Designing a minibinder against RlpA

The site on RlpA, a probable endolytic peptidoglycan transglycosylase from Flavobacteriaceae, poses a problem of mixed chemistry. Much of it is loop, with aromatic rings lying among charged side chains and backbone groups. A binder must cover the greasy surfaces without depriving the polar ones of partners.

Target sequence: MISLTKKFTAILLLLSFTLLMSSCGSSKSKTDSSRGTTYKSKGVASYYHDKFNGKKTASGERFSNKEYTAAHKNLPFGTKVRVTNLENGKSVIVAINDRGPFSKGREIDLSKKAFMEISDKKTHGELSVKIEVLK

Starting binder, 89 residues: SDVDRVWARLDEPDPDDAQREFFPAVWLARQPGVRRRARRALRRRLERIPDDEAEEVAEAFEEHVDDPDPAEREEARRLLARLRRRARR

In silico complex, binder last:
């Protein structure tokens, strides 16, 4: 009886530790997942204006231009995507946490941090990108 | 679920954010089991879109008017027409 109680306590501690590790990694989008399935081979990406910092996204999360997140019209919240700039081959991993963009012809809106990471200095505020869904 | 999260977000409306609330409601209207409730929420958000934003919203919404269900197509076309009348004011 006491031995079984100690075993349940150890299992709960391991599960708690695992949950904490998952939690710690949830907002970092640079996880090394090399496998992706092409969702969109070519689309237009833009980024959020700073005025959206602190506003709630459609998922209920608070938006920050310093995090690796994005808006997409259809992809489930929490989906990790690799967004590749088709002009320079640079890529970034972001989590979908919002709906949109609103403008016709745009596929994805990135946080400013994610957008600037794959931009060159001559970028005009839109990128031609590939989007891959990661596991 | 994503549906529950979006409903929770829409239950806390931000009057300065009407355009950004419209698209989550559009997304809800395409989810199974919630279409009628989502349509009502969508109409309420449409009315809060400022007239000077209505054409931009209409252009984005145009991608959502084609639906295999004829009743949903007709509803979407009515909402699109409503937005475009607002844009002409």
């Amino acid at each position: 009886m006491i031995s079984l109680t100690k075993k349940f306590t150890a299992i709960l501690l391991l599960l708690s530790f695992t949950l904490l590790m998952s939690s710690c990694g949830s907002s970092k989008s640079k996880t090394d997942s090399s496998r992706g399935t092409t969702y969109k081979s070519k689309g237009v990406a833009s980024y959020y204006h700073d005025k959206f910092n602190g506003k709630k996204t459609a998922s209920g999360e608070r938006f920050s231009n310093k995090e690796y997140t994005a808006a997409h019209k259809n992809l489930p919240f929490g989906t990790k995507v690799r967004v590749t700039n088709l002009e320079n081959g640079k890529s970034v991993i972001v989590a979908i946490n919002d709906r949109g963009p609103f403008s016709k012809g745009r596929e994805i809106d990135l946080s400013k941090k994610a957008f600037m990471e794959i931009s060159d200095k001559k970028t005009h505020g839109e990128l031609s990108v590939k989007i891959e869904v990661l596991k | 679920s994503d549906v529950d999260r979006v409903w929770a977000r829409l239950d806390e409306p931000d009057p300065d954010d009407a355009q950004r609330e419209f698209f989550p409601a559009v997304w809800l209207a395409r989810q199974p089991g919630v279409r009628r409730r989502a349509r009502r929420a969508l109409r309420r958000r449409l009315e809060r879109i400022p007239d000077d934003e209505a054409e931009e919203v209409a252009e984005a919404f145009e991608e959502h008017v084609d639906d295999p269900d004829p009743a949903e197509r007709e509803e979407a076309r009515r909402l699109l027409a409503r937005l475009r009348r607002r844009a002409r004011r």

The binder's first helix meets target F77 and the stretch from T57 to E61, and the following loop pairs with target K55 and K56. Its second helix reaches target F52, D98, R99 and F102, while its fourth lies along F102 to K104. All structures and outcomes here are computed, and none is measured. Each candidate changes the running best, initially the starting binder, and is compared with it.

1. F23L/E56R ranks lower. Binder F23, in helix 2, originally rests against target F102, and E56, in helix 4, hydrogen bonds to target S103. Arginine reverses a charge near target K104, which may be unfavorable, but the variant has no reliable placement and the two changes cannot be separated.

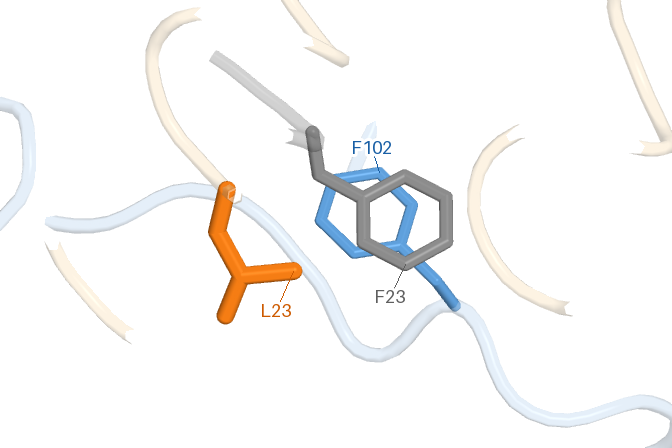
F23L beside target F102, with the old side chain gray, the new one orange and target residues blue. These views use one predicted model apiece and draw its polar contacts as dashes; the discussion ignores those that don't recur across predictions.

2. R20P/F23M comes out far behind in the prediction. In helix 2, binder R20 lies against target F52, hydrogen bonds to the K56 backbone and forms a salt bridge with D98. Proline cannot supply those polar interactions and may distort the helix, while methionine removes the ring facing target F102. The docking becomes uncertain.

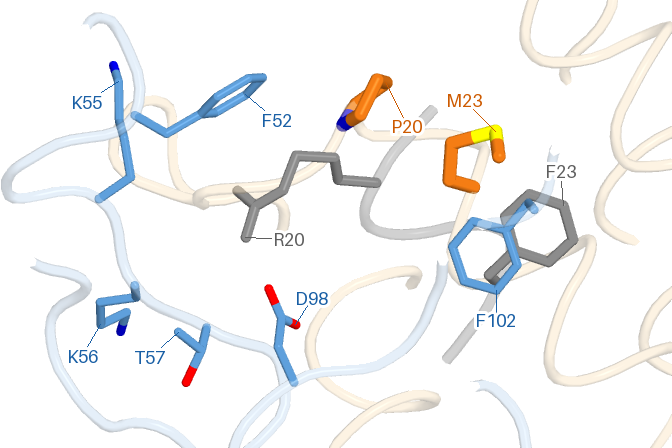
R20P and F23M with target F52, K56, D98 and F102.

3. With R5L/W27S, the modelled interface deteriorates sharply, leaving no dependable arrangement. Binder R5, in helix 1, bonds to the backbone of target S59 and pairs with E61, neither of which a leucine side chain can do. In helix 2, serine gives up the broad ring that covers target R99. Either loss could matter.

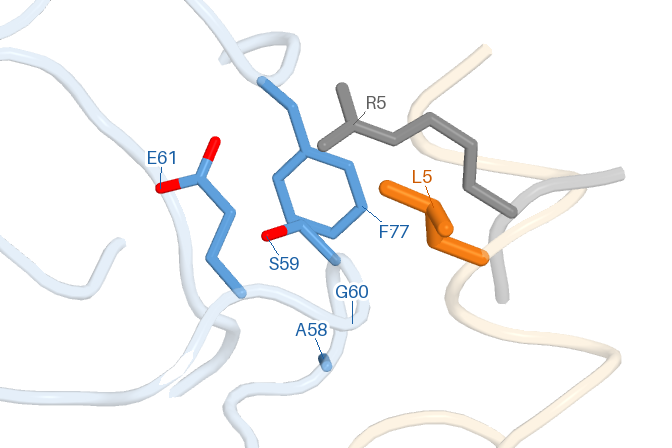
R5L laid onto the earlier pose, near target S59, E61 and F77.

4. R9E/E63D is predicted to be strongly deleterious. Binder R9, in helix 1, contacts target T57 and A58 and donates a hydrogen bond to the T57 backbone. Glutamate cannot serve as that donor, a plausible reason why the complex becomes ill defined. Binder E63, in helix 4, only grazes target K73, K104 and G105 beforehand.

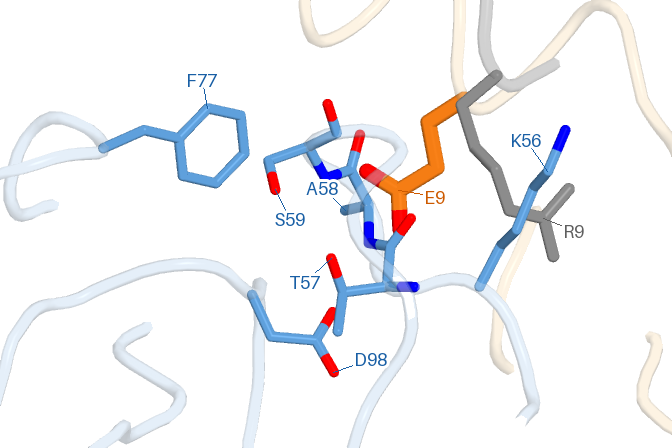
R9E superimposed on the earlier pose, near target T57, A58 and D98.

5. For D2V/E63D, predicted binding is greatly reduced and the binder's position is unresolved. Binder D2, at the start of helix 1, both touches target F77 and hydrogen bonds to its backbone. Valine might suit the ring, but its side chain cannot make that bond. E63D again confounds the comparison.

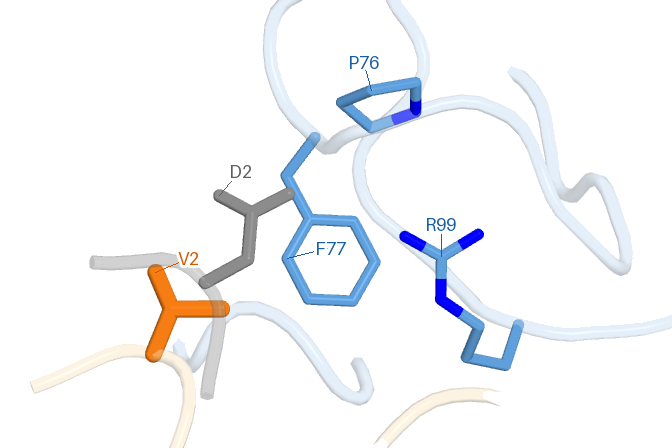
D2V near target P76, F77 and R99.

6. D2I/R9K ranks far lower. Isoleucine likewise removes the polar group facing the backbone of target F77. Lysine keeps the charge at binder position 9 but lacks the flat, multiple-donor end of arginine, so it may fit target T57 less well. No trustworthy complex emerges to test either idea.

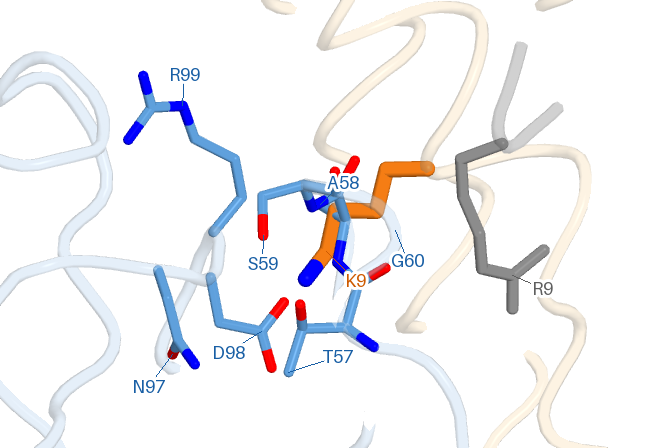
R9K laid onto the earlier pose, near target T57, A58 and D98.

7. V6N/R20E falls far behind in the prediction, with no settled binding mode. Asparagine puts a polar amide in helix 1 where binder V6 offers hydrocarbon to target F77. Glutamate at position 20 would face target D98 with a like charge, so repulsion may replace the salt bridge.

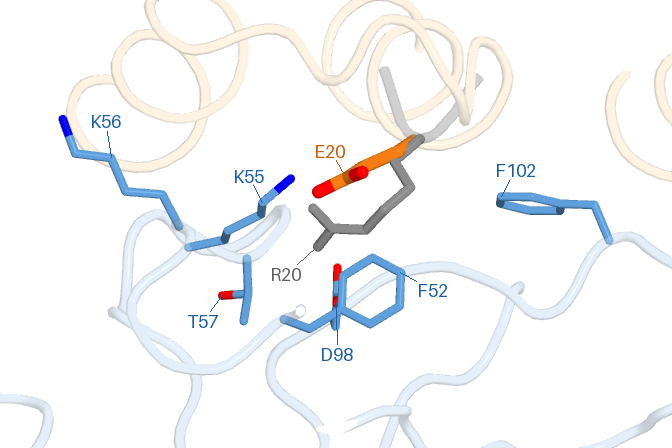
R20E with target F52, K56 and D98.

8. Under S1D/P50G, the modelled interface deteriorates severely and cannot be placed with confidence. Both binder positions lie in loops and have no lasting contact with the target, so the contacts do not explain this result.

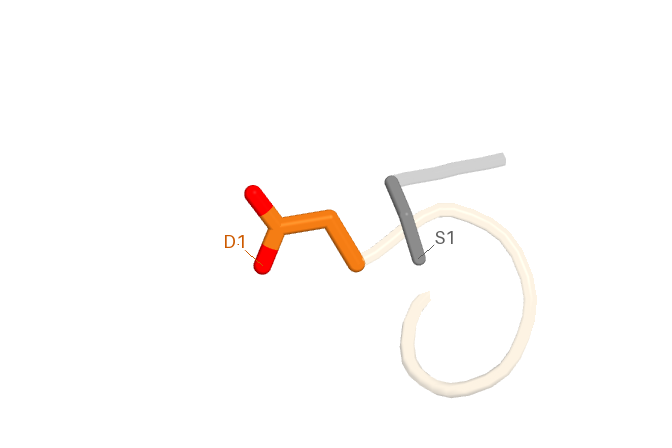
S1D superimposed on the earlier pose, with no target residue close enough to be drawn.

9. D2H/E59Q is predicted to be highly deleterious. Histidine can hydrogen bond, but it is bulkier than the aspartate beside target F77 and lacks its negative charge. Glutamine neutralizes binder E59, which leans on target K104 from helix 4. The new contacts are too uncertain to read.

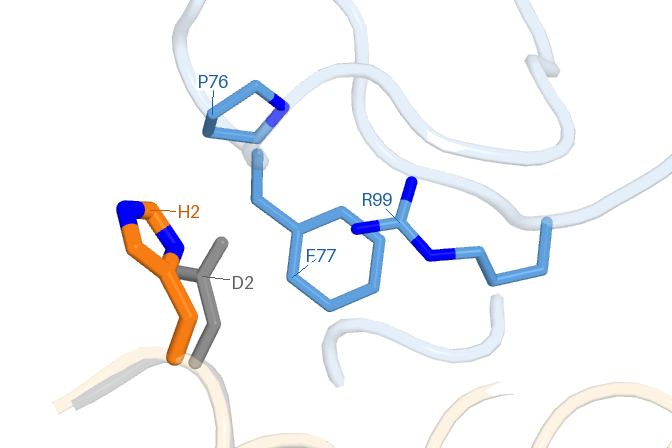
D2H laid onto the earlier pose, near target P76, F77 and R99.

10. With D2N/E12V, predicted binding is much reduced, and no clear docking remains. Asparagine preserves roughly the shape of binder D2 against target F77 but drops the charge. Valine in the following loop cannot form the salt bridge from binder E12 to target K56. Losing two acids near a basic surface may be the cost.

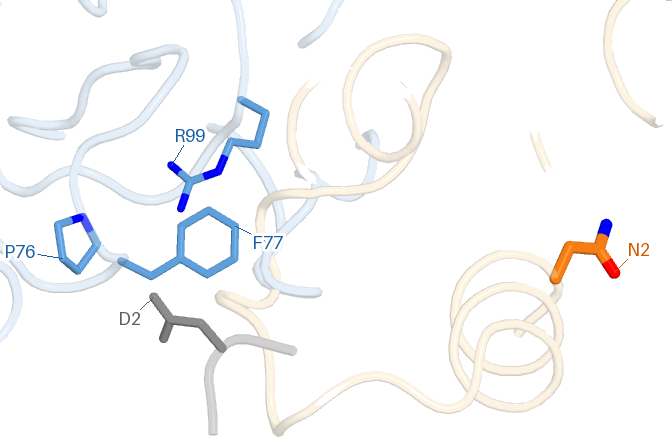
D2N superimposed on the earlier pose, near target P76, F77 and R99.

11. F23M/E59Q comes out behind in the prediction. Flexible methionine may cover target F102 less well than the original ring, and the acid beside target K104 is gone too. With the placement in doubt, this remains conjecture.

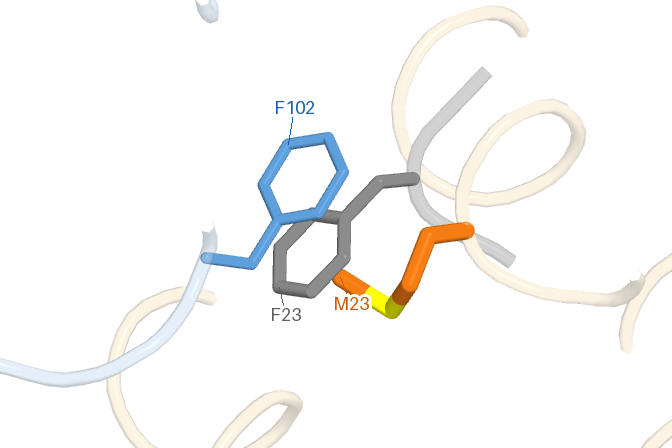
F23M beside target F102.

12. D2E/E12D ranks much lower and yields no convincing complex. Both charges survive, but the binder side chain reaching the target F77 backbone grows by one carbon, and the one reaching target K56 shrinks by one. Reach may therefore matter as well as charge at one or both positions.

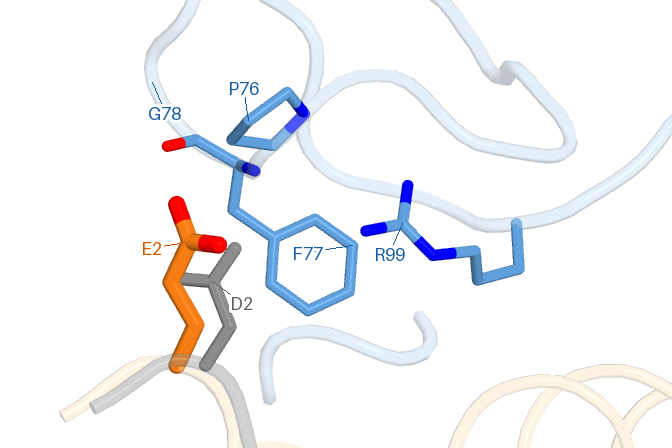
D2E laid onto the earlier pose, near target P76, F77 and R99.

13. E59Q/E63D is predicted to be neutral. Binder Q59 loses its steady contact with target K104, while D63 settles against that lysine. One change may compensate for the other, but this tolerance suggests that their partners in candidates 4, 5, 9 and 11 account for more of those losses.

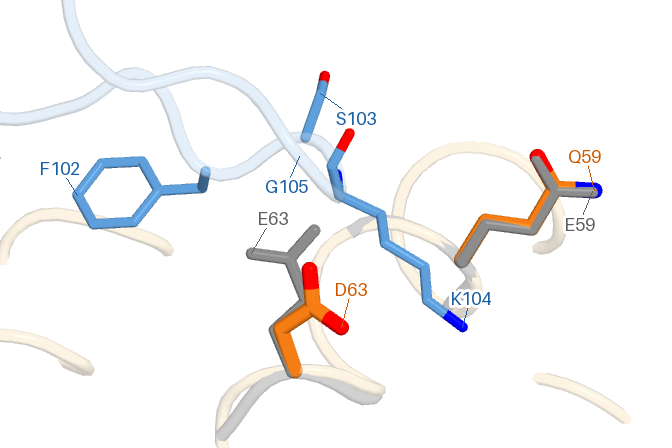
E63D and E59Q near target F102, S103 and K104, with the old binder laid onto the new pose.

14. R5K/Q19M leaves predicted binding essentially unchanged. Binder K5 still touches target S59 but loses the backbone hydrogen bond and the salt bridge to E61. In helix 2, M19 lies against target F102 as glutamine does. The polar bonds of R5 seem dispensable, unless methionine offsets their loss. The starting binder is still the running best.

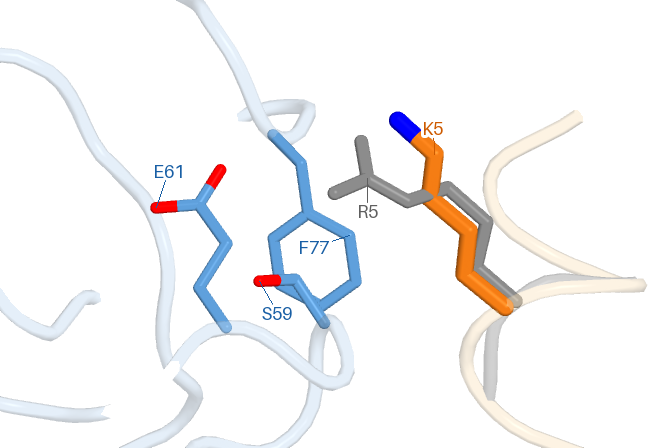
R5K with target S59, E61 and F77.

15. With F23L/P24L, the modelled interface improves greatly, and this becomes the running best. Binder L23 keeps the contact with target F102, and L24 meets target A58 and R99 as proline does. Elsewhere, binder R5 now reaches target F77, while W27 gains contact with F102 and a hydrogen bond to the K73 backbone. Leucine at 24 restores a backbone NH and offers a larger nonpolar side chain, which may seat helix 2 better. F23L also appears in candidate 1, which ranks lower, so it is no guarantee of a gain, and neither leucine is tested alone.

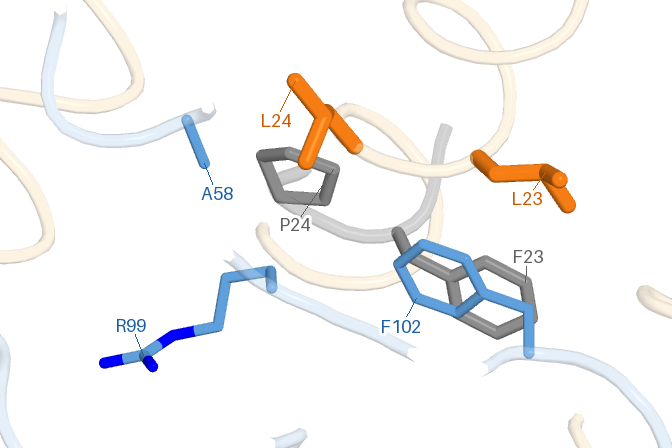
P24L and F23L with target A58, R99 and F102.

16. R35K/L46I, added to the two leucines, comes out ahead in the prediction and becomes the running best. Both changes are conservative and lie in binder helix 3, with no persistent target contact before or after. An effect on the binder's own fold is possible, but the contacts give no explanation.

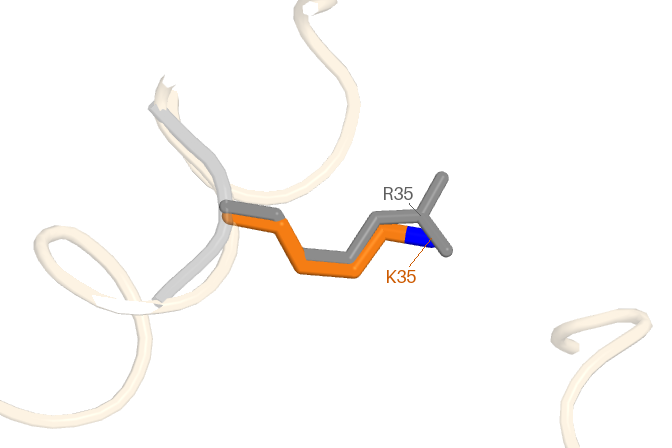
R35K, with no target residue near enough to be drawn.

The best design overall carries F23L/P24L/R35K/L46I. It ranks far above the start, and its interface is predicted with confidence.

Final binder: SDVDRVWARLDEPDPDDAQREFLLAVWLARQPGVKRRARRALRRRIERIPDDEAEEVAEAFEEHVDDPDPAEREEARRLLARLRRRARR

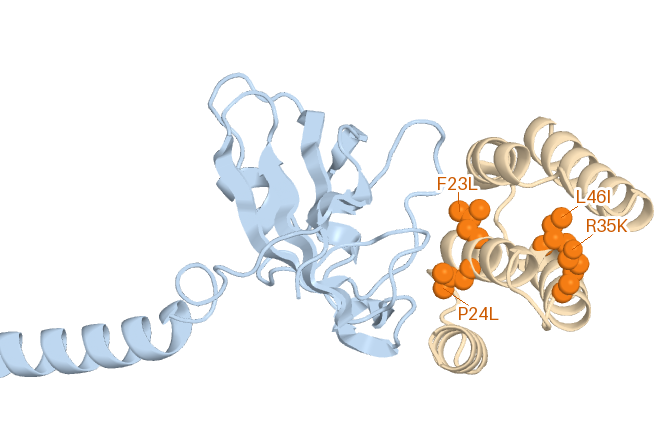
The final complex, with the target pale blue, the binder pale orange and the side chains that differ from the start as orange spheres.

The predictions favor a nonpolar core supported by precisely placed charges. Binder L23, L24, W27 and A60 together cover target A58, R99 and F102, with W27 also bonding to the K73 backbone, while binder V6 covers target A58 and F77. Around them, binder D2 bonds to the target F77 backbone and pairs with R99, and binder E12 and D14 pair with target K56 and K55. Binder R9 and R20 both bond to the target K56 backbone in the final model, and R20 also engages F52 and D98.

The predictions thus favor keeping a short acid at binder position 2, acids in the following loop, arginines at 9 and 20, hydrophobic side chains at 6, 23 and 24, and a large ring at 27. Positions 5, 19, 59 and 63 tolerate some paired changes. Avoid proline at 20 or 24, charge reversals at the interface, and replacing D2, since every candidate that does so ranks far lower. Because all changes come in pairs, each preference for a single position is an inference.